Substitutions on a Minibinder Against a CBS Domain-Containing Protein

The target for today is a CBS domain-containing protein from Actinomycetes, and the sequence we worked with may be only one domain of it.

Target sequence: MTPLVAEVMLASPIVLDGSATVDEVRTVFASSHVHMVLLTSSGHVGEPLLGTLVREDLLGPEGARGAVLPHARLAGRTVGADLLADDVRRSMQAAGQRRAAVVDGDGLLLGLLCLKHHGGGFCTDAGVASRRAARRSDADQTKAVSRAPRT

Starting binder: SLEEKIISYLKEIIELKKNPEKTTDKDIDELVKKVFSESKAGKFIYKEYKKLVKEGKLTKEEKLSILINQLKQLAQNVSPELYEEVVKELQ

Please keep in mind that nothing here was tested at the bench: the structures, and every effect on binding I describe, are a model's predictions.

The first candidate carried two substitutions in the binder's third helix, K40->R and E48->Y. In the starting design, K40 formed a salt bridge with the target's D106. E48 packed against G18, L50 and L69 of the target, and its side chain hydrogen-bonded to the backbone of S19. The prediction was that K40->R with E48->Y makes binding much weaker, so the starting design stayed the incumbent. The model could not place either new side chain dependably. Arginine keeps lysine's positive charge, so the likelier burden is the bulky, uncharged tyrosine where a compact acid had been, though the two were not separated.

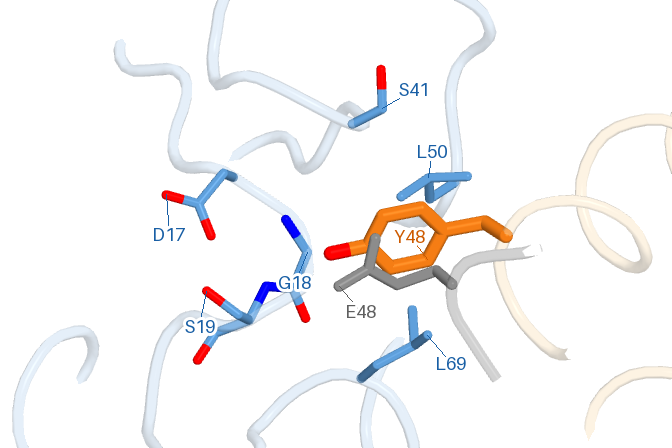
Binder substitution E48->Y, with the old side chain in gray, the new one in orange, and target residues including G18, S19, L50 and L69 in blue. Only one of the repeated predictions is pictured each time, with dashes for its possible hydrogen bonds; the text goes by what most predictions agree on, which may be fewer bonds.

The second candidate moved to helix 4, with E62->D and Q76->E. E62 packed on the target's P70. Q76 packed on A75 and hydrogen-bonded through its side chain to the backbone of G76. Variant E62->D, Q76->E on the binder; predicted affinity increased greatly relative to the running best, and this became the new incumbent. Yet D62 still packed on P70, and E76 still held A75 and the backbone of G76. The contacts do not explain so large a gain.

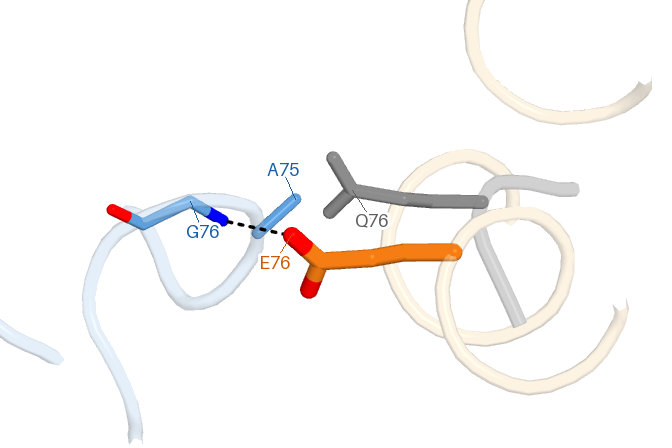
Binder substitution Q76->E, shown with the target's A75 and G76.

Next came E48->R in helix 3 together with N69->H in helix 4. E48 had the same contacts as before, and N69 used its side chain to hydrogen-bond to the backbone of P70 and A72 on the target. The pair was evaluated for its effect on binding to the target, and the predicted call was strongly unfavorable. The incumbent was kept. Neither new residue had a trustworthy placement. Arginine reverses the charge at 48 and is much longer than glutamate, which probably hurt, but histidine at 69 may have contributed too.

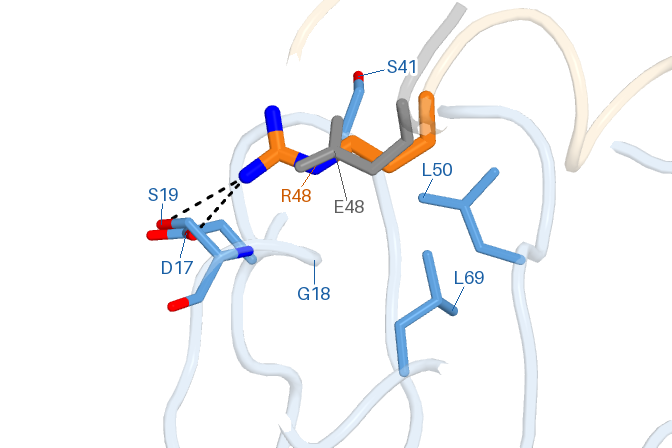
Binder substitution E48->R, shown with target residues including G18, S19, S41, L50 and L69.

The fourth candidate was a single substitution, L52->Y, also in helix 3. In the incumbent, L52 packed on the target's L69. Following L52->Y, the target was predicted to be bound far worse than by the running best, so the incumbent stood. No reliable pose emerged for the tyrosine. Because this substitution came alone, the loss belongs to it, and the plain inference is that the larger, more polar ring does not fit where leucine did.

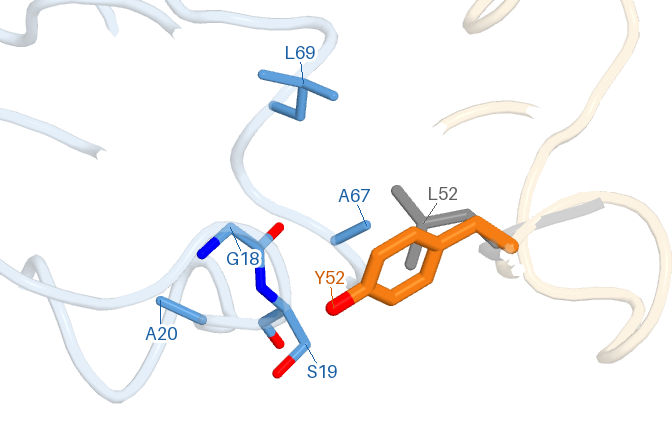
Binder substitution L52->Y, laid onto the earlier design's pose, with target residues including S19, A67 and L69.

The fifth candidate paired K40->E in helix 3 with E76->M in helix 4. K40 was the partner of the target's D106, while E76 packed on A75 and hydrogen-bonded to the backbone of G76. It would seem that K40->E with E76->M leaves predicted affinity for the target far lower, and the incumbent was retained. The model gave no dependable position for either residue. Glutamate at 40 would set a negative charge near the negative D106, a probable source of repulsion, although methionine at 76 cannot be cleared on this evidence.

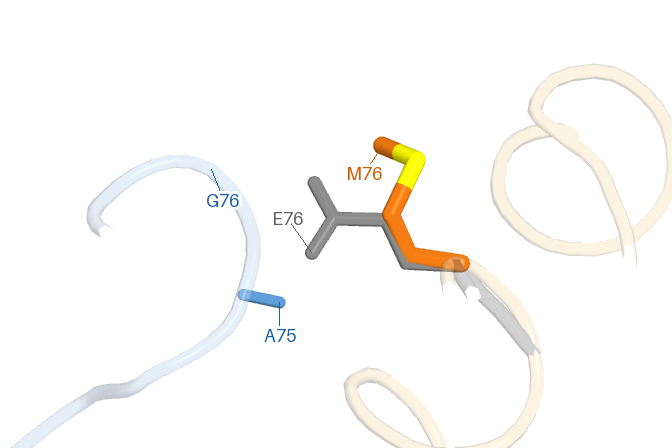
Binder substitution E76->M, laid onto the earlier design's pose, with the target's A75 and G76.

The sixth candidate returned to position 40 with K40->H, this time alongside D62->V in helix 4. K40 again started from its salt bridge with D106, and D62 from its packing on P70. By prediction, K40->H with D62->V makes binding much weaker, and the incumbent did not change. Once more the new side chains could not be placed with any confidence. Histidine is often uncharged near neutral pH, so a weakened attraction to D106 is a reasonable suspicion, but the pair does not say which change mattered.

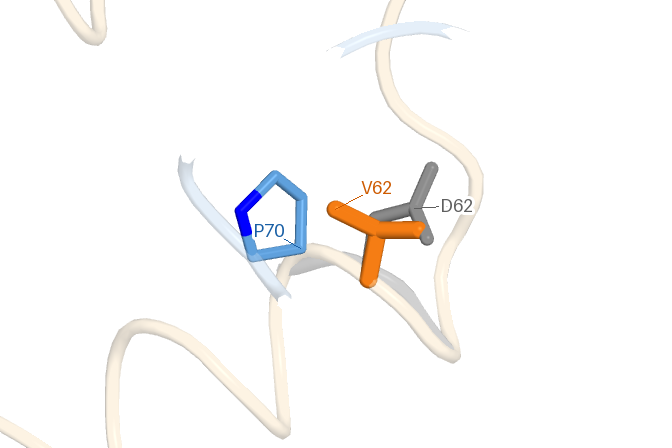
Binder substitution D62->V, laid onto the earlier design's pose, with the target's P70.

The seventh candidate was F44->N in helix 3, on its own. F44 packed on the target's P48. Variant F44->N on the binder; predicted affinity decreased relative to the running best, plainly though not drastically, and the incumbent was kept. N44 still packed on P48, and K40 now packed on D106, but I66 of the binder lost its packing on the target's L69. Asparagine is smaller and polar, so it probably offers proline a poorer surface than an aromatic ring does.

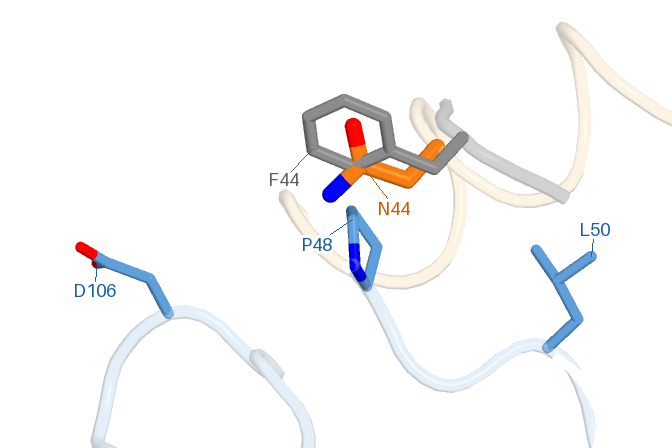
Binder substitution F44->N, shown with the target's P48, L50 and D106.

The eighth candidate was L58->D, in the loop between helices 3 and 4. L58 packed on the target's P70. L58->D was evaluated for its effect on binding to the target, and the predicted call was strongly unfavorable. The incumbent survived again, and the aspartate had no believable placement. A charged side chain replacing an oily one beside a proline is a likely reason, and here no second substitution muddies the reading.

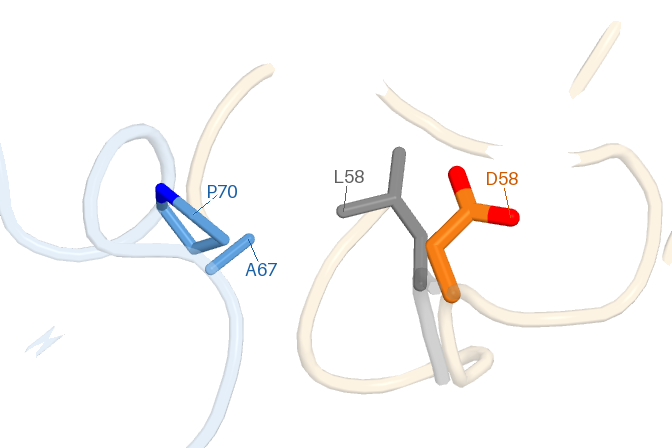
Binder substitution L58->D, laid onto the earlier design's pose, with the target's A67 and P70.

The ninth candidate was E76->I in helix 4. E76 packed on A75 and hydrogen-bonded to the backbone of G76. Following E76->I, the target was predicted to be bound about as well as by the running best, and with no gain the incumbent stayed. I76 kept the packing on A75 and gave up the hydrogen bond. Perhaps isoleucine's greasy surface made up for the lost polar contact. It also means that the hydrogen bond at 76 was not indispensable in the model.

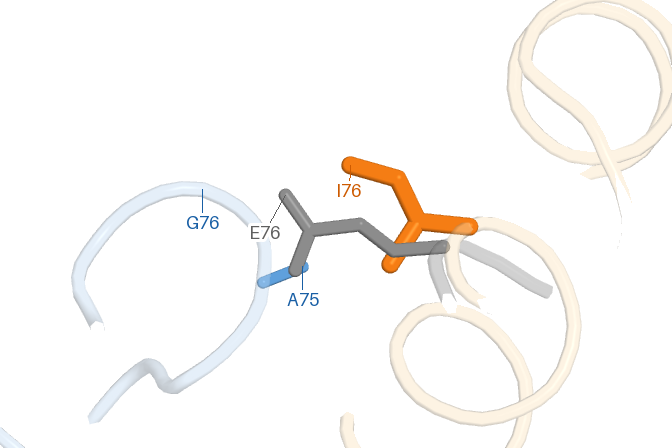
Binder substitution E76->I, shown with the target's A75 and G76.

The tenth candidate combined N69->Q and Q73->E, one turn apart in helix 4. N69 hydrogen-bonded to the backbone of P70 and A72, while Q73 packed on L74 and hydrogen-bonded to the backbone of A75. It would seem that N69->Q with Q73->E leaves predicted affinity for the target lower, so the incumbent held. E73 kept both of its predecessor's contacts. Q69 only grazed A72 and R73, with no hydrogen bond. The longer side chain at 69 is therefore the likelier culprit, though the two were never tried apart.

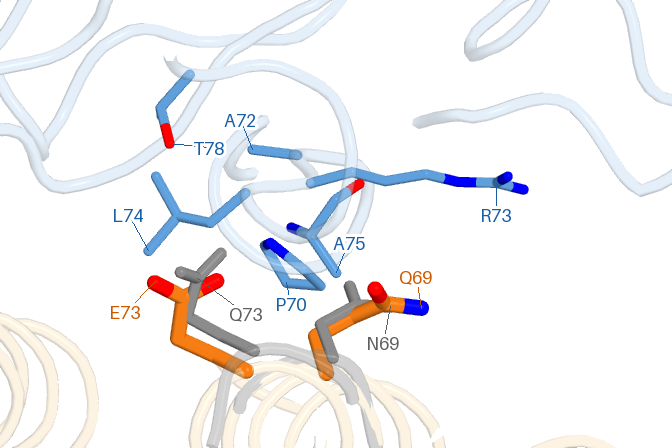
Binder substitutions N69->Q and Q73->E, shown with target residues including P70, A72, L74 and A75.

The eleventh candidate was N77->E, toward the end of helix 4. N77 had no steady contact with the target. By prediction, N77->E makes binding stronger, and this design became the incumbent. E77 itself only skimmed A75 and G76. Elsewhere, the binder's E48 exchanged its hydrogen bond to the S19 backbone for one to S41, L52 gained packing on S19, and Q73 moved its packing from L74 to R73. S65 lost its packing on P70. The gain came with a small resettling of the interface, and the contacts do not single out a cause.

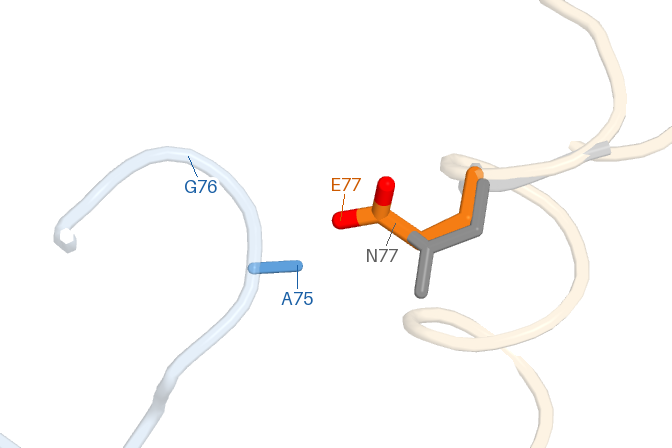
Binder substitution N77->E, with the old binder laid onto the new pose, beside the target's A75 and G76.

The twelfth candidate carried S37->K in helix 2 and I66->F in helix 4. S37 had no steady contact, and I66 packed on the target's P70. Variant S37->K, I66->F on the binder; predicted affinity roughly matched to the running best, so the incumbent was unchanged. K37 still found nothing steady on the target. F66 packed on both L69 and P70, while D62 lost its packing on P70. That loss may have offset what the larger aromatic gained.

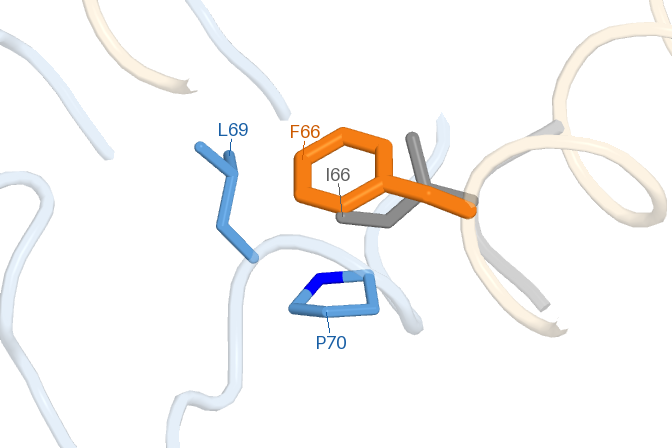
Binder substitution I66->F, shown with the target's L69 and P70.

The thirteenth candidate kept I66->F but paired it with its neighbor, S65->I. S65 merely brushed P70, and I66 packed on it. The pair was evaluated for its effect on binding to the target, and the predicted call was favorable, so it became the incumbent. I65 packed on P70 and H71, and F66 on L69 and P70. On the other side of the ledger, D62 lost its packing on P70 and N69 its hydrogen bond to the A72 backbone. The extra oily surface at 65 probably helped, since serine offers little of it, but S65->I was not tried alone.

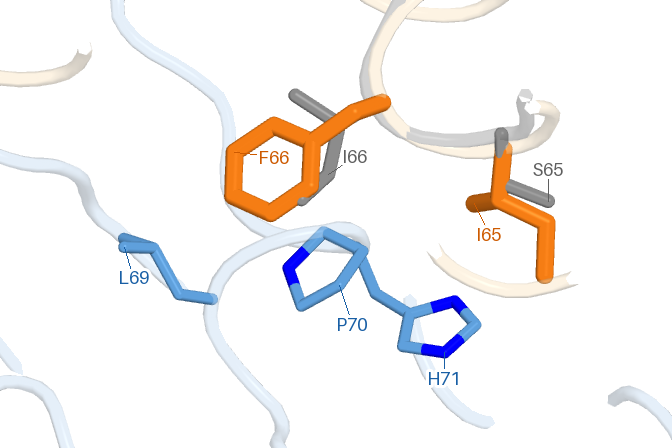
Binder substitutions S65->I and I66->F, shown with the target's L69, P70 and H71.

The fourteenth candidate was D62->A with E77->L, both in helix 4. D62 by now only grazed P70, and E77 only grazed A75 and G76. Following D62->A with E77->L, the target was predicted to be bound about as well as by the running best, and the incumbent remained. A62 still grazed P70, and L77 had no steady contact. Side chains that touch so little probably have little to lose.

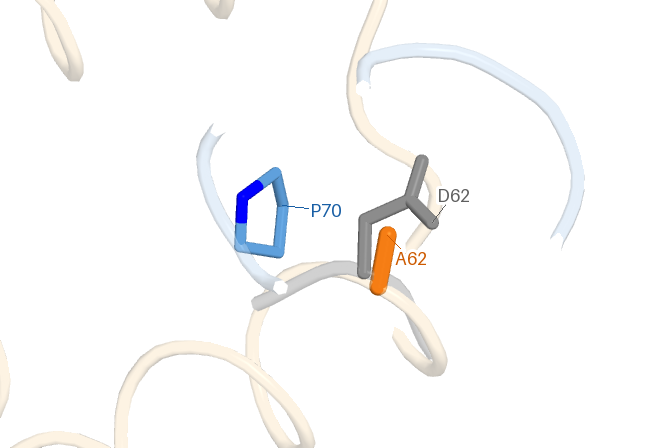
Binder substitution D62->A, shown with the target's P70.

The fifteenth candidate joined A41->G in helix 3 to I65->L in helix 4. A41 lightly touched the target's L74, and I65 packed on P70 and H71. It would seem that A41->G with I65->L leaves predicted affinity for the target about where it was, and the incumbent was kept. G41 lost its faint contact, while L65 packed on the same two residues as isoleucine had. Leucine and isoleucine are similar in size and oiliness, which fits the result.

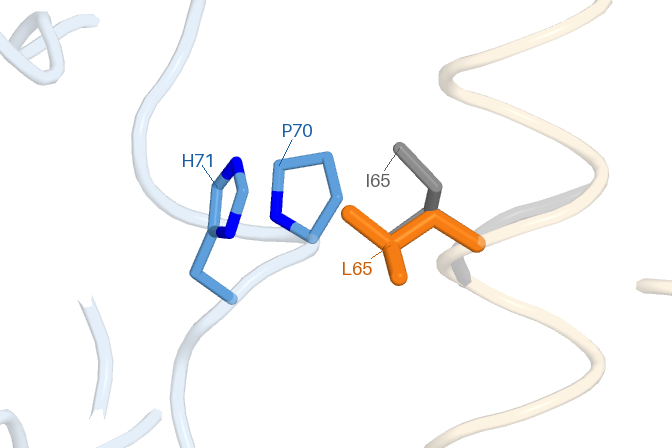
Binder substitution I65->L, shown with the target's P70 and H71.

The sixteenth candidate was I65->F alone. The starting point was again I65 packed on P70 and H71. By prediction, I65->F makes binding no different, to within a small margin, and the incumbent stayed. F65 packed on the same pair, and E77 gained packing on A75. The position seems to ask for an oily side chain without being particular about its shape.

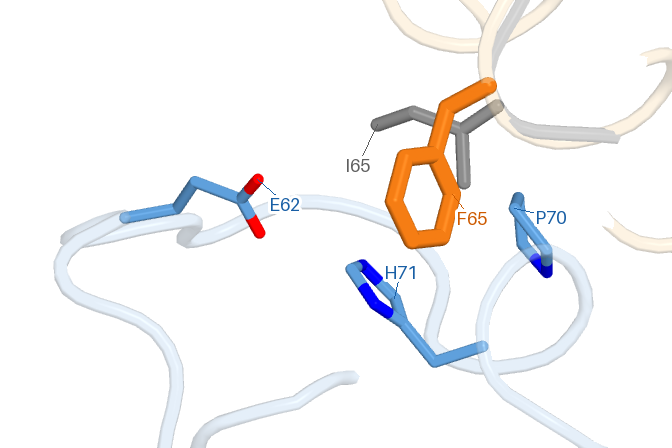
Binder substitution I65->F, shown with the target's E62, P70 and H71.

The seventeenth candidate paired I45->S in helix 3 with E76->Y in helix 4. I45 packed on the target's L50, and in this incumbent E76 formed a salt bridge with R73. Variant I45->S, E76->Y on the binder; predicted affinity decreased relative to the running best, and the incumbent was not replaced. S45 only skimmed L50 and L69. Y76 packed on A75 and G76 but no longer had the salt bridge, and L58 gained packing on P70. Losing oily surface at 45 and charge at 76 could each have cost something, and the pair leaves their shares open.

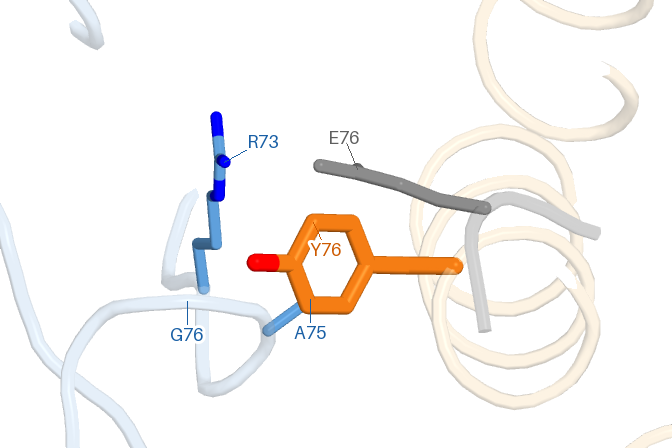
Binder substitution E76->Y, shown with the target's R73, A75 and G76.

That was the last candidate. The best design overall was the one that brought in S65->I and I66->F, on top of E62->D, Q76->E and N77->E. It was predicted to bind far better than the starting design.

Final binder: SLEEKIISYLKEIIELKKNPEKTTDKDIDELVKKVFSESKAGKFIYKEYKKLVKEGKLTKEDKLIFLINQLKQLAEEVSPELYEEVVKELQ

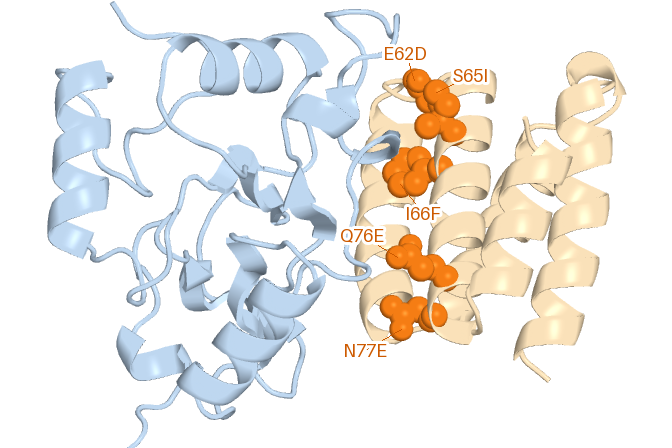
The whole final complex, with the target in pale blue, the binder in pale orange, and the side chains that differ from the start as orange spheres.

So what does this target want from a binder, as far as the predictions go? They favor an oily face on helix 3 and the loop after it. L52, against L69 and S19, and L58, near P70, each failed badly when replaced alone, by tyrosine and aspartate respectively. F44 on P48 should stay aromatic rather than become asparagine. I45 on L50 probably should stay oily, though serine there was tried only with a second change.

Among these sits E48, a compact acid that both packs and hydrogen-bonds. Tyrosine and arginine both came with large predicted losses, each in a pair, so keeping glutamate is the cautious choice. K40 is similar: arginine, glutamate and histidine all appeared in failing pairs, and a positive charge facing D106 remains the sensible default.

On helix 4, the predictions favor oily side chains toward P70 and H71. At 65, isoleucine, leucine and phenylalanine came out about equal, and phenylalanine at 66 belongs to the best design. N69 is best left as asparagine, since histidine and glutamine both came in losing pairs. Q73 reaches the backbone of L74 and A75, and glutamate there kept similar contacts. At 76, glutamate can pair with R73, and isoleucine was about as good in an earlier background, while methionine and tyrosine appeared only in losing pairs. Positions 37, 41, 62 and 77 touch the target lightly or not at all and look more forgiving, although N77->E did help in the model. Above all, avoid putting charge or awkward bulk where a snug oily side chain already sits.